Designing a nanobody against DinB

A mostly helical surface that mixes carboxylates, arginines, serines and small hydrophobic side chains poses an awkward chemical problem. A binder has to cover the greasy patches while compensating the polar groups for the water they lose. The surface here belongs to the damage-inducible protein DinB from Acidobacteriaceae. All structures and outcomes are computed rather than measured, and real binding may differ.

Target sequence: MITISGNELQAWVDVVSQRWKDFIRAHPQVLTLPCDIRETQTVAQLLQHIVAVELRYAQRLAGVEETPYDSIPFDSAESIYHTHDQAMSVLSVVADRDDSFWDEWIQFATRSAGTMELPRHTVFVHLFMHSVRHYAQLATLVRQHGYPVDFAMDYIIMRPKNRPA

Starting nanobody: QVQLQESGGGLVQAGGSLRLSCAASGSMTKRDYLTWYRQAPGKQREWVATMNSDGLTIYASSVEGRFTLSRDNAKNTVYLQMNSLKPEDTAVYYCNLKGYFNSYWGQGTQVTVSS

The two are predicted to dock like this:
Amino acid sequence: MITISGNELQAWVDVVSQRWKDFIRAHPQVLTLPCDIRETQTVAQLLQHIVAVELRYAQRLAGVEETPYDSIPFDSAESIYHTHDQAMSVLSVVADRDDSFWDEWIQFATRSAGTMELPRHTVFVHLFMHSVRHYAQLATLVRQHGYPVDFAMDYIIMRPKNRPA
Amino acid sequence: QVQLQESGGGLVQAGGSLRLSCAASGSMTKRDYLTWYRQAPGKQREWVATMNSDGLTIYASSVEGRFTLSRDNAKNTVYLQMNSLKPEDTAVYYCNLKGYFNSYWGQGTQVTVSS
């Protein structure tokens, strides 16, 4: 039976996020490029959307108060990826909870689809898949505006090259 | 490579208190988190409490309100303050430091709570 580690998924998005942070730091003008993904108007707003979903879904998983979407900053690589770091921090406190915690159905309101009920493990996977889907869109968008994305986002990059001792 | 050493266990009467320490040697990352587990004789290992690198904590319902995690960053040590101890808290207590791909365990410290 194949199982997928939640640590692998989180490590993948964390590596991808660090590479995007470094890219935006090297090319801060990318933040002002026009964007029409998910009703955003700029790349900065798309990045806000990515990290806001990460943080708010992490908070839903942990059962703590959600940060308001409109309060999440998007003015720099530092402010955007501080929100990402907060999301990773929230996830770590529930990482070792047992199967009954992760199989539990949680209810939450969405902005576009009304109230949803889903198992925590589904919400956990969605959090990471949502981020990578939007980063794939972003990579195409910024390349088309003349900013080559020269780093990998493949799932396998999250693994250390050497097997643990 | 990280080494963990638990200490502070012992014999205490019900209603008493103990403070366990988990001292770490070696480098830890901002994504690492520290968990206390306990295992009573003939029982499965039980999750007790977790603290992440930002100091956020979560506790098992059986210990919430009685046990408190804290840390001393200068000593690279996490503490588990155990108050209002009950005989059912009797176990070997282990600390575990985990990151994405690494997991390090201490050797454990015995806690015995007499009625």

Numbering runs sequentially along each chain, without an antibody numbering scheme. Target residues are always marked as such, and all others belong to the nanobody. Each design is made from, and compared with, the running best, which is initially the starting nanobody.

1. In CDR1, Y33 lies against target S92, A95 and D96 and hydrogen-bonds to that aspartate. In CDR2, L56 touches target V90. What does Y33F/L56A do? Prediction: The pair is very harmful in the model, which can no longer place the nanobody reliably. Phenylalanine lacks the hydroxyl and alanine offers less hydrophobic surface, so either loss could be responsible.

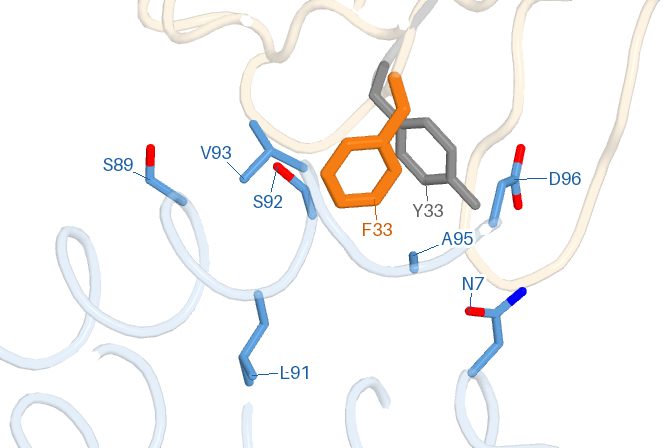
Y33F near target S92, A95 and D96, with the old side chain in gray, the new one in orange and target residues in blue. Throughout, dashed lines are the polar contacts of just the one model drawn; the text goes by what most predictions agree on, which may be fewer bonds.

2. How does Y33L fare alone, replacing the ring that covers target S92 and A95 and bonds to target D96? Prediction: The modelled interaction gets much weaker, and no dependable binding mode emerges. Leucine is shorter and cannot donate a hydrogen bond, which suggests that this position needs to reach the aspartate with a polar group.

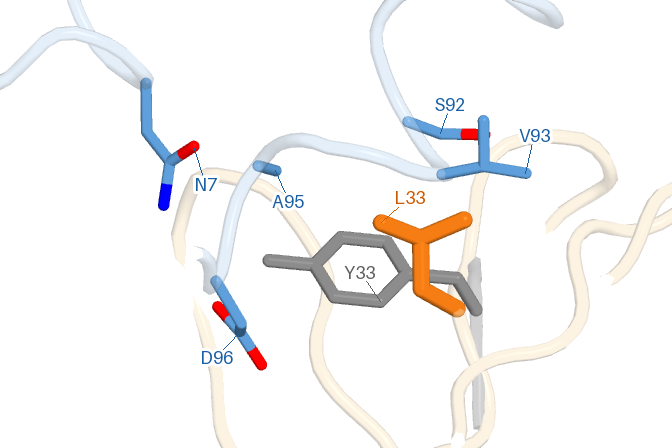
Y33L with target S92, A95 and D96.

3. Y100 in CDR3 rests on target Q10, A11 and D14, with a hydrogen bond to the last of these. What follows from Y100L? Prediction: This swap is expected to hurt badly, leaving the arrangement of the complex uncertain. Leucine probably cannot replace a flat ring that both covers the helix and presents a hydroxyl to a carboxylate.

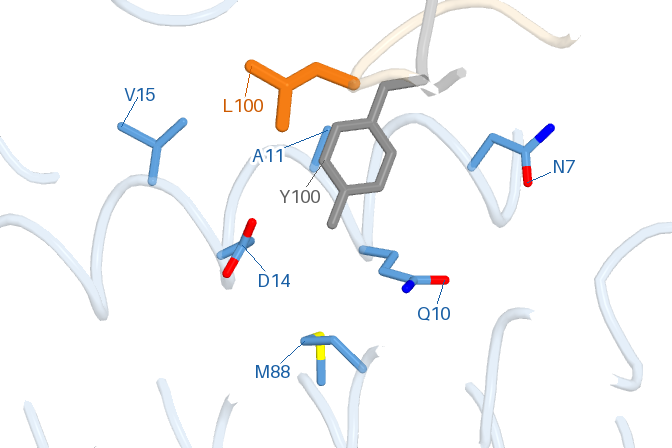
Y100L with target Q10, A11 and D14.

4. R31 in CDR1 forms salt bridges with target D14 and D85 and touches target M88, while Y100 also bonds to target D14. What is the effect of R31L/Y100R? Prediction: Modelled binding falls sharply, with no trustworthy docking. An arginine at 100 might in principle pair with the aspartate, but the design gives up both the tyrosine ring and the salt bridges from 31, and their costs cannot be separated.

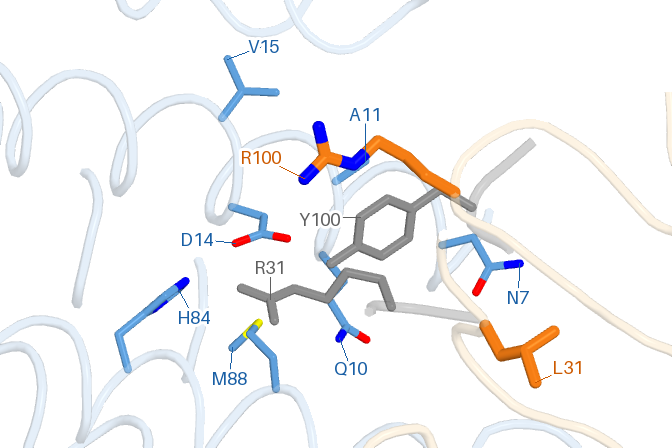
R31L/Y100R with target Q10, A11, D14 and M88.

5. D54 in CDR2 hydrogen-bonds to target S89, and K98 in CDR3 lies against target D96 in a salt bridge. What happens with D54Q/K98N? Prediction: Together they are predicted to be very harmful, and the nanobody finds no settled position. Both swaps trade a charge for a neutral amide. Loss of the lysine's ion pair is a plausible cause, though the change at 54 may contribute.

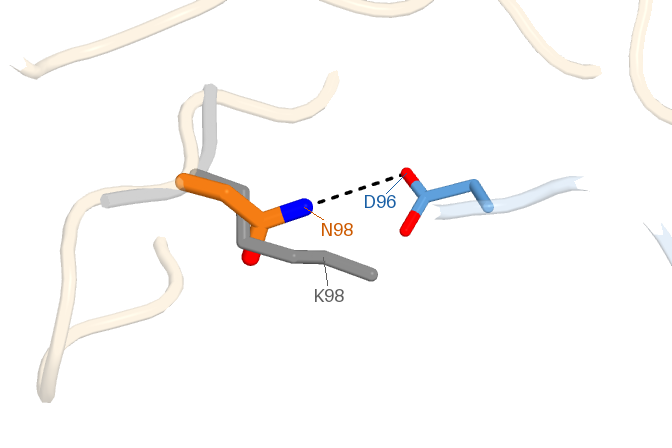
K98N with target D96.

6. R31 pairs with target D14 and D85, and Y33 bonds to target D96. Where does R31H/Y33R lead? Prediction: The modelled interaction gets stronger, and this design becomes the running best. H31 hydrogen-bonds to target D14 but lacks the old salt bridges. R33 forms a salt bridge with target D96 and a hydrogen bond to target N7. Elsewhere, Y37 loses its bond to target D96 and N52 its contact with target V93. Arginine plausibly supplies the polar reach that phenylalanine and leucine lacked, although neither swap is tested alone.

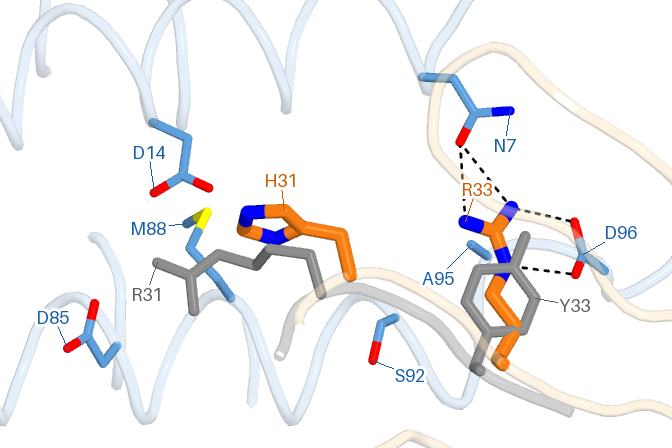
R31H/Y33R with target N7, D14, D85, M88 and D96.

7. I58 in CDR2 makes a hydrophobic contact with target V93. How does I58D compare? Prediction: It is expected to help, and is carried forward along with R31H/Y33R. D58 forms a salt bridge with target R97. In addition, R33 settles against target D96, T35 hydrogen-bonds to that same residue, and L56 meets target V93. The likely reason is that position 58 sits where a hydrophobic patch borders a positive charge, which isoleucine could not exploit.

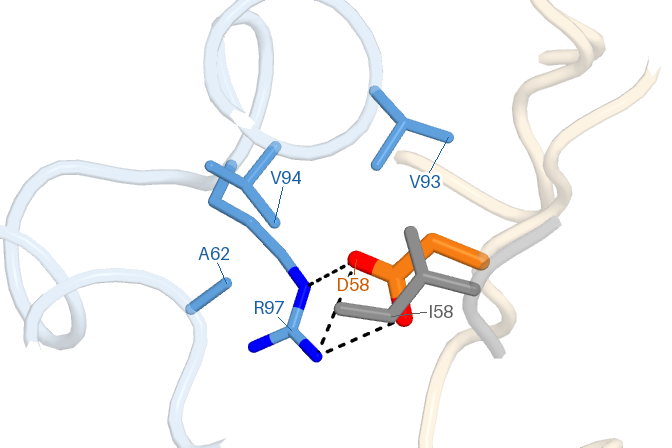
I58D with target V93 and R97.

8. T50, also in CDR2, sits against target V93. What comes of T50N? Prediction: The swap is predicted to be very harmful, and the model cannot settle on a complex. Asparagine removes threonine's methyl group and brings a larger, more polar amide up to a valine, which has no side-chain hydrogen bond to offer it.

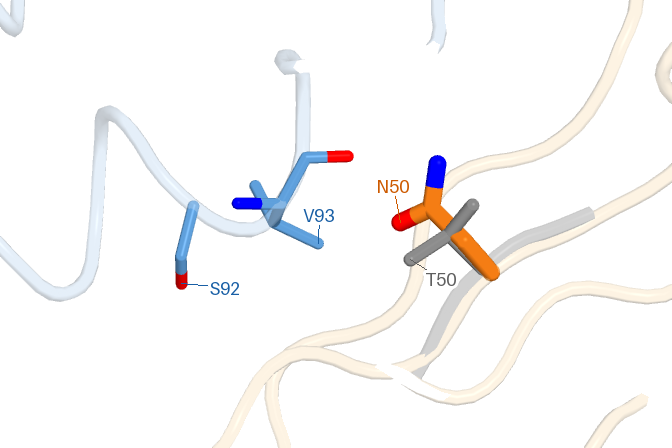
T50N with target S92 and V93.

9. K98 pairs with target D96, while F101 in CDR3 nestles among target A11, M158, R159 and P160. What does K98Y/F101E do? Prediction: The modelled interaction weakens greatly, and its geometry becomes unreliable. Glutamate might seem a match for the target arginine, but it puts a charge on a largely nonpolar patch. The lysine's charge disappears too, so either swap may explain the result.

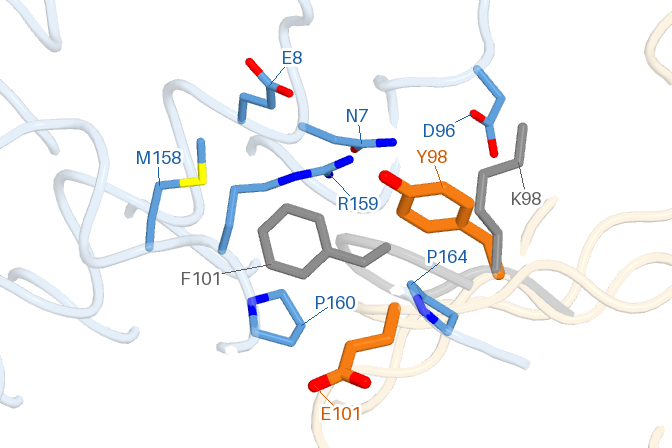
K98Y/F101E with target D96, M158, R159 and P160.

10. L56 now touches target V93, and Y100 still lies on target Q10, A11 and D14. How does L56A/Y100Q fare? Prediction: The pair is expected to hurt severely, with no credible placement of the nanobody. Glutamine can hydrogen-bond but has no aromatic face, and alanine shortens the reach toward the valine. Lost packing at either position is a reasonable explanation.

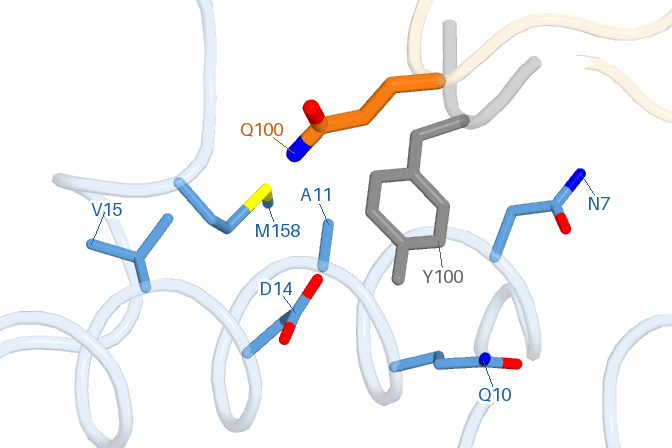
Y100Q with target Q10, A11 and D14.

11. K98 has its salt bridge to target D96, and Y100 its hydrogen bond to target D14. What is the outcome of K98H/Y100F? Prediction: Computed binding is far weaker, and the docking is left unresolved. Phenylalanine keeps the ring without the hydroxyl, while histidine is shorter than lysine and mostly neutral. Both aspartates probably lose a partner, so this does not show how much the hydroxyl alone matters.

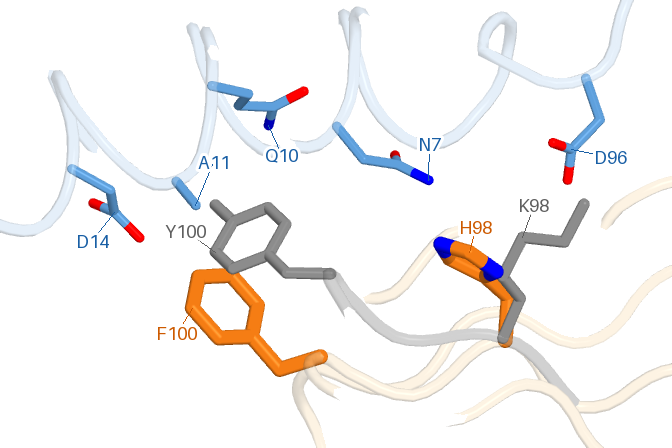
K98H/Y100F with target A11, D14 and D96.

12. With L56 against target V93 and Y100 against target Q10, A11 and D14, what does L56A/Y100R bring? Prediction: This combination is predicted to do great harm, giving no well-defined complex. A positive charge near target D14 evidently does not make up for what is removed, perhaps the packing of the ring or of the leucine. L56A has not appeared alone, so its share is unknown.

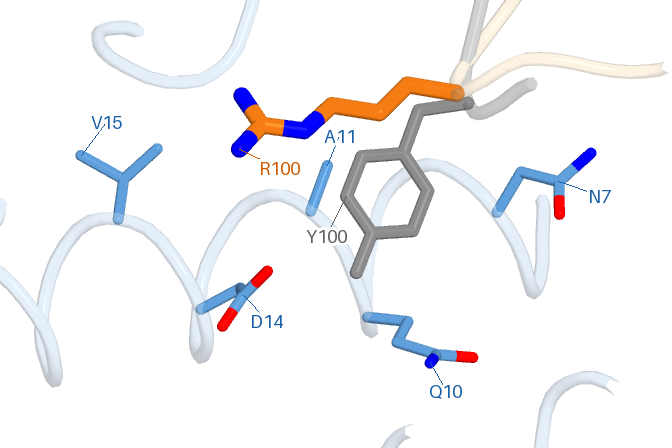
Y100R with target Q10, A11 and D14.

13. T29 in CDR1 has no lasting contact with the target, and T50 touches target V93. What follows from T29G/T50A? Prediction: The pair is predicted to be helpful and joins the running best. G29 stays clear of the target, and A50 only grazes target V93. H31 now rests on target D85 and M88 instead of bonding to target D14, and L56 gains contact with target V90. R33 loses its close packing with target D96, and T35 its hydrogen bond there. These contacts do not clearly explain the gain. A smaller residue at 50 or a more flexible CDR1 may let the nanobody seat differently.

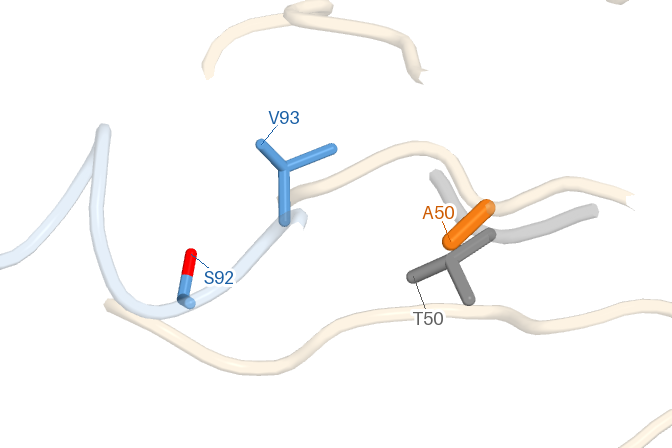
T50A with target S92 and V93.

14. G99 in CDR3 just brushes target N7. What happens with G99W? Prediction: The modelled interaction gets weaker, so glycine stays. W99 makes no consistent contact with the target. K30 gains a salt bridge with target D14, the Y100 backbone bonds to target N7, and L56 trades target S89 for target V93. The bulky ring may disturb the loop while adding no packing of its own.

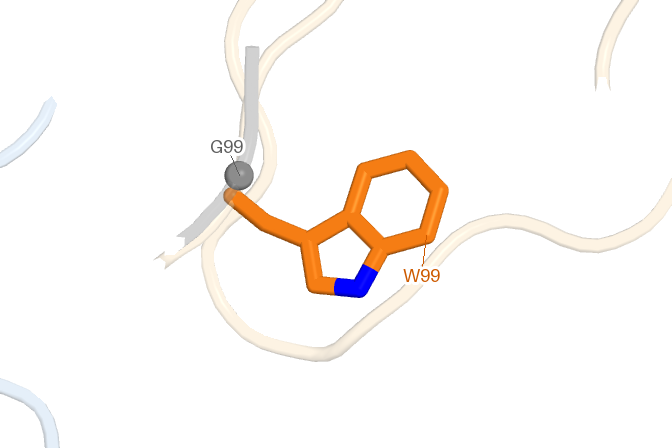
Close-up of G99W, with no target residue near enough to be drawn.

15. N52 in CDR2 hydrogen-bonds to target S89, including its backbone, and to target S92. How does N52L compare? Prediction: It is expected to hurt a great deal. L52 lies against target S92 and V93, L56 also reaches that valine, and the Y59 backbone bonds to target R97. Leucine is about the size of asparagine, so the probable cause is the lost hydrogen bonding, which the added contacts do not repay.

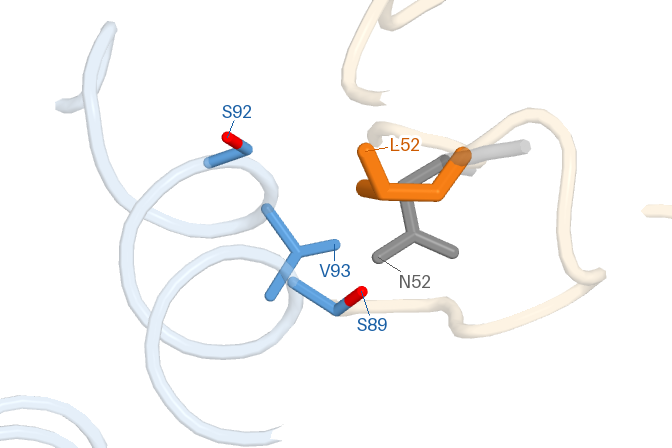
N52L with target S89, S92 and V93.

16. K98 still forms its salt bridge with target D96. What does K98L do by itself? Prediction: Modelled binding drops steeply, and the nanobody has no convincing position. This isolates the lysine as important. Since asparagine, tyrosine and histidine also appear here only in much weaker predicted designs, the positive charge is probably what counts.

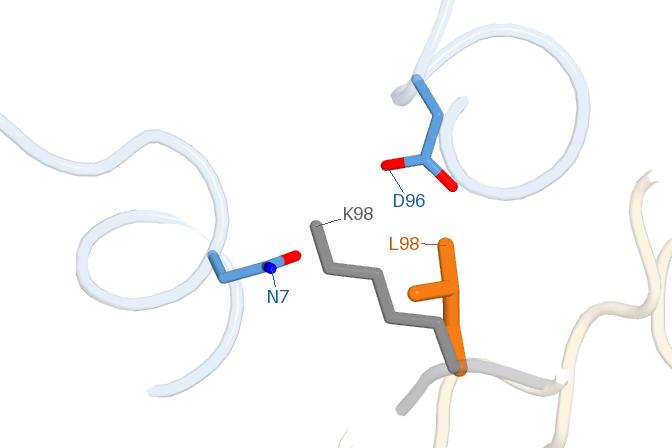
K98L with target N7 and D96.

17. G29 makes no steady contact, while D58 touches target V93 and pairs with target R97. What is the effect of G29L/D58I? Prediction: The modelled interaction gets far weaker. L29 remains away from the target, and I58 contacts target A62 and V93 without the salt bridge. N52 and L56 gain contact with target V93, and L56 leaves target S89. Losing the ion pair fits the result of design 7, although replacing glycine could also strain CDR1.

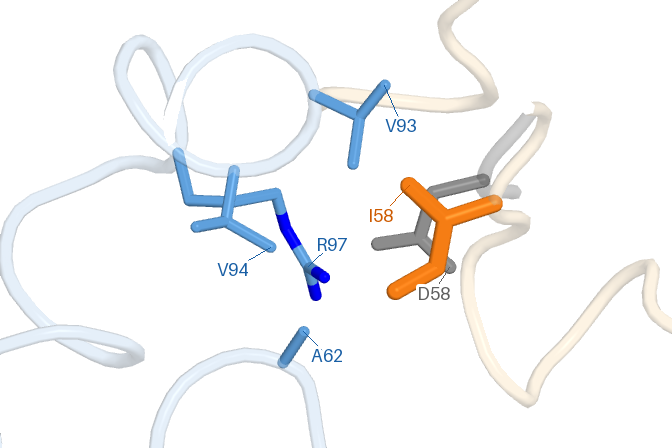
D58I with target A62, V93 and R97.

18. A50 is only in glancing contact with target V93. What comes of A50Y? Prediction: The swap is predicted to be highly harmful, and no reliable complex forms in the model. There is probably too little room for a ring. Asparagine also does poorly here, whereas the smaller threonine and alanine are accommodated.

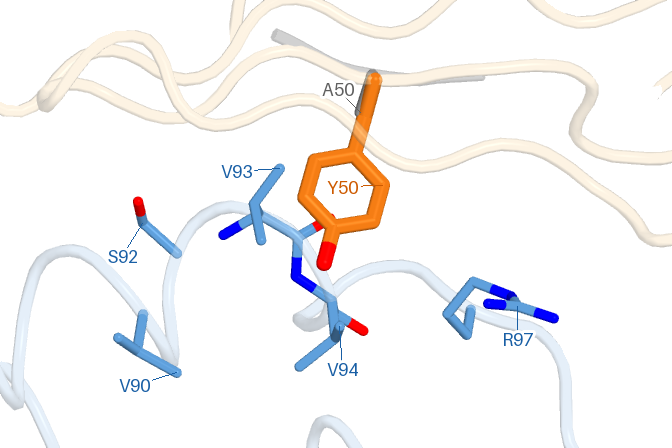
A50Y with target S92, V93 and R97.

The best overall is design 13, which carries T29G/R31H/Y33R/T50A/I58D. It is predicted to bind far better than the starting nanobody, with a confidently modelled interface.

Final nanobody: QVQLQESGGGLVQAGGSLRLSCAASGSMGKHDRLTWYRQAPGKQREWVAAMNSDGLTDYASSVEGRFTLSRDNAKNTVYLQMNSLKPEDTAVYYCNLKGYFNSYWGQGTQVTVSS

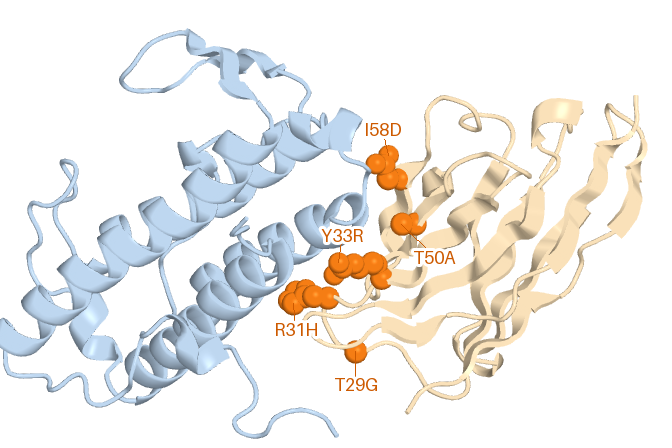
The whole final complex, with the target in pale blue, the nanobody in pale orange and side chains that differ from the start as orange spheres.

The predictions favor a binder that answers this target's charges: R33 and K98 toward target D96, and D58 toward target R97, with framework W47 lying against both target residues. They also favor the amide of N52 for target S89 and S92, and a tyrosine at 100 to cover target Q10 and A11 while bonding to target D14. Position 50, beside target V93, appears to need a small side chain.

Other contacts are present in the final model but are never tested singly. F101 covers the patch around target M158 and P160, L56 meets target S89 and V90, D54 bonds to target S89, and K30 and H31 face target D85.

The predictions argue against leucine at 33, 52, 98 or 100, against an amide or a ring at 50, and against tryptophan at 99. On this surface, they favor keeping a polar partner wherever one already meets the target, even if a hydrophobic replacement would add packing.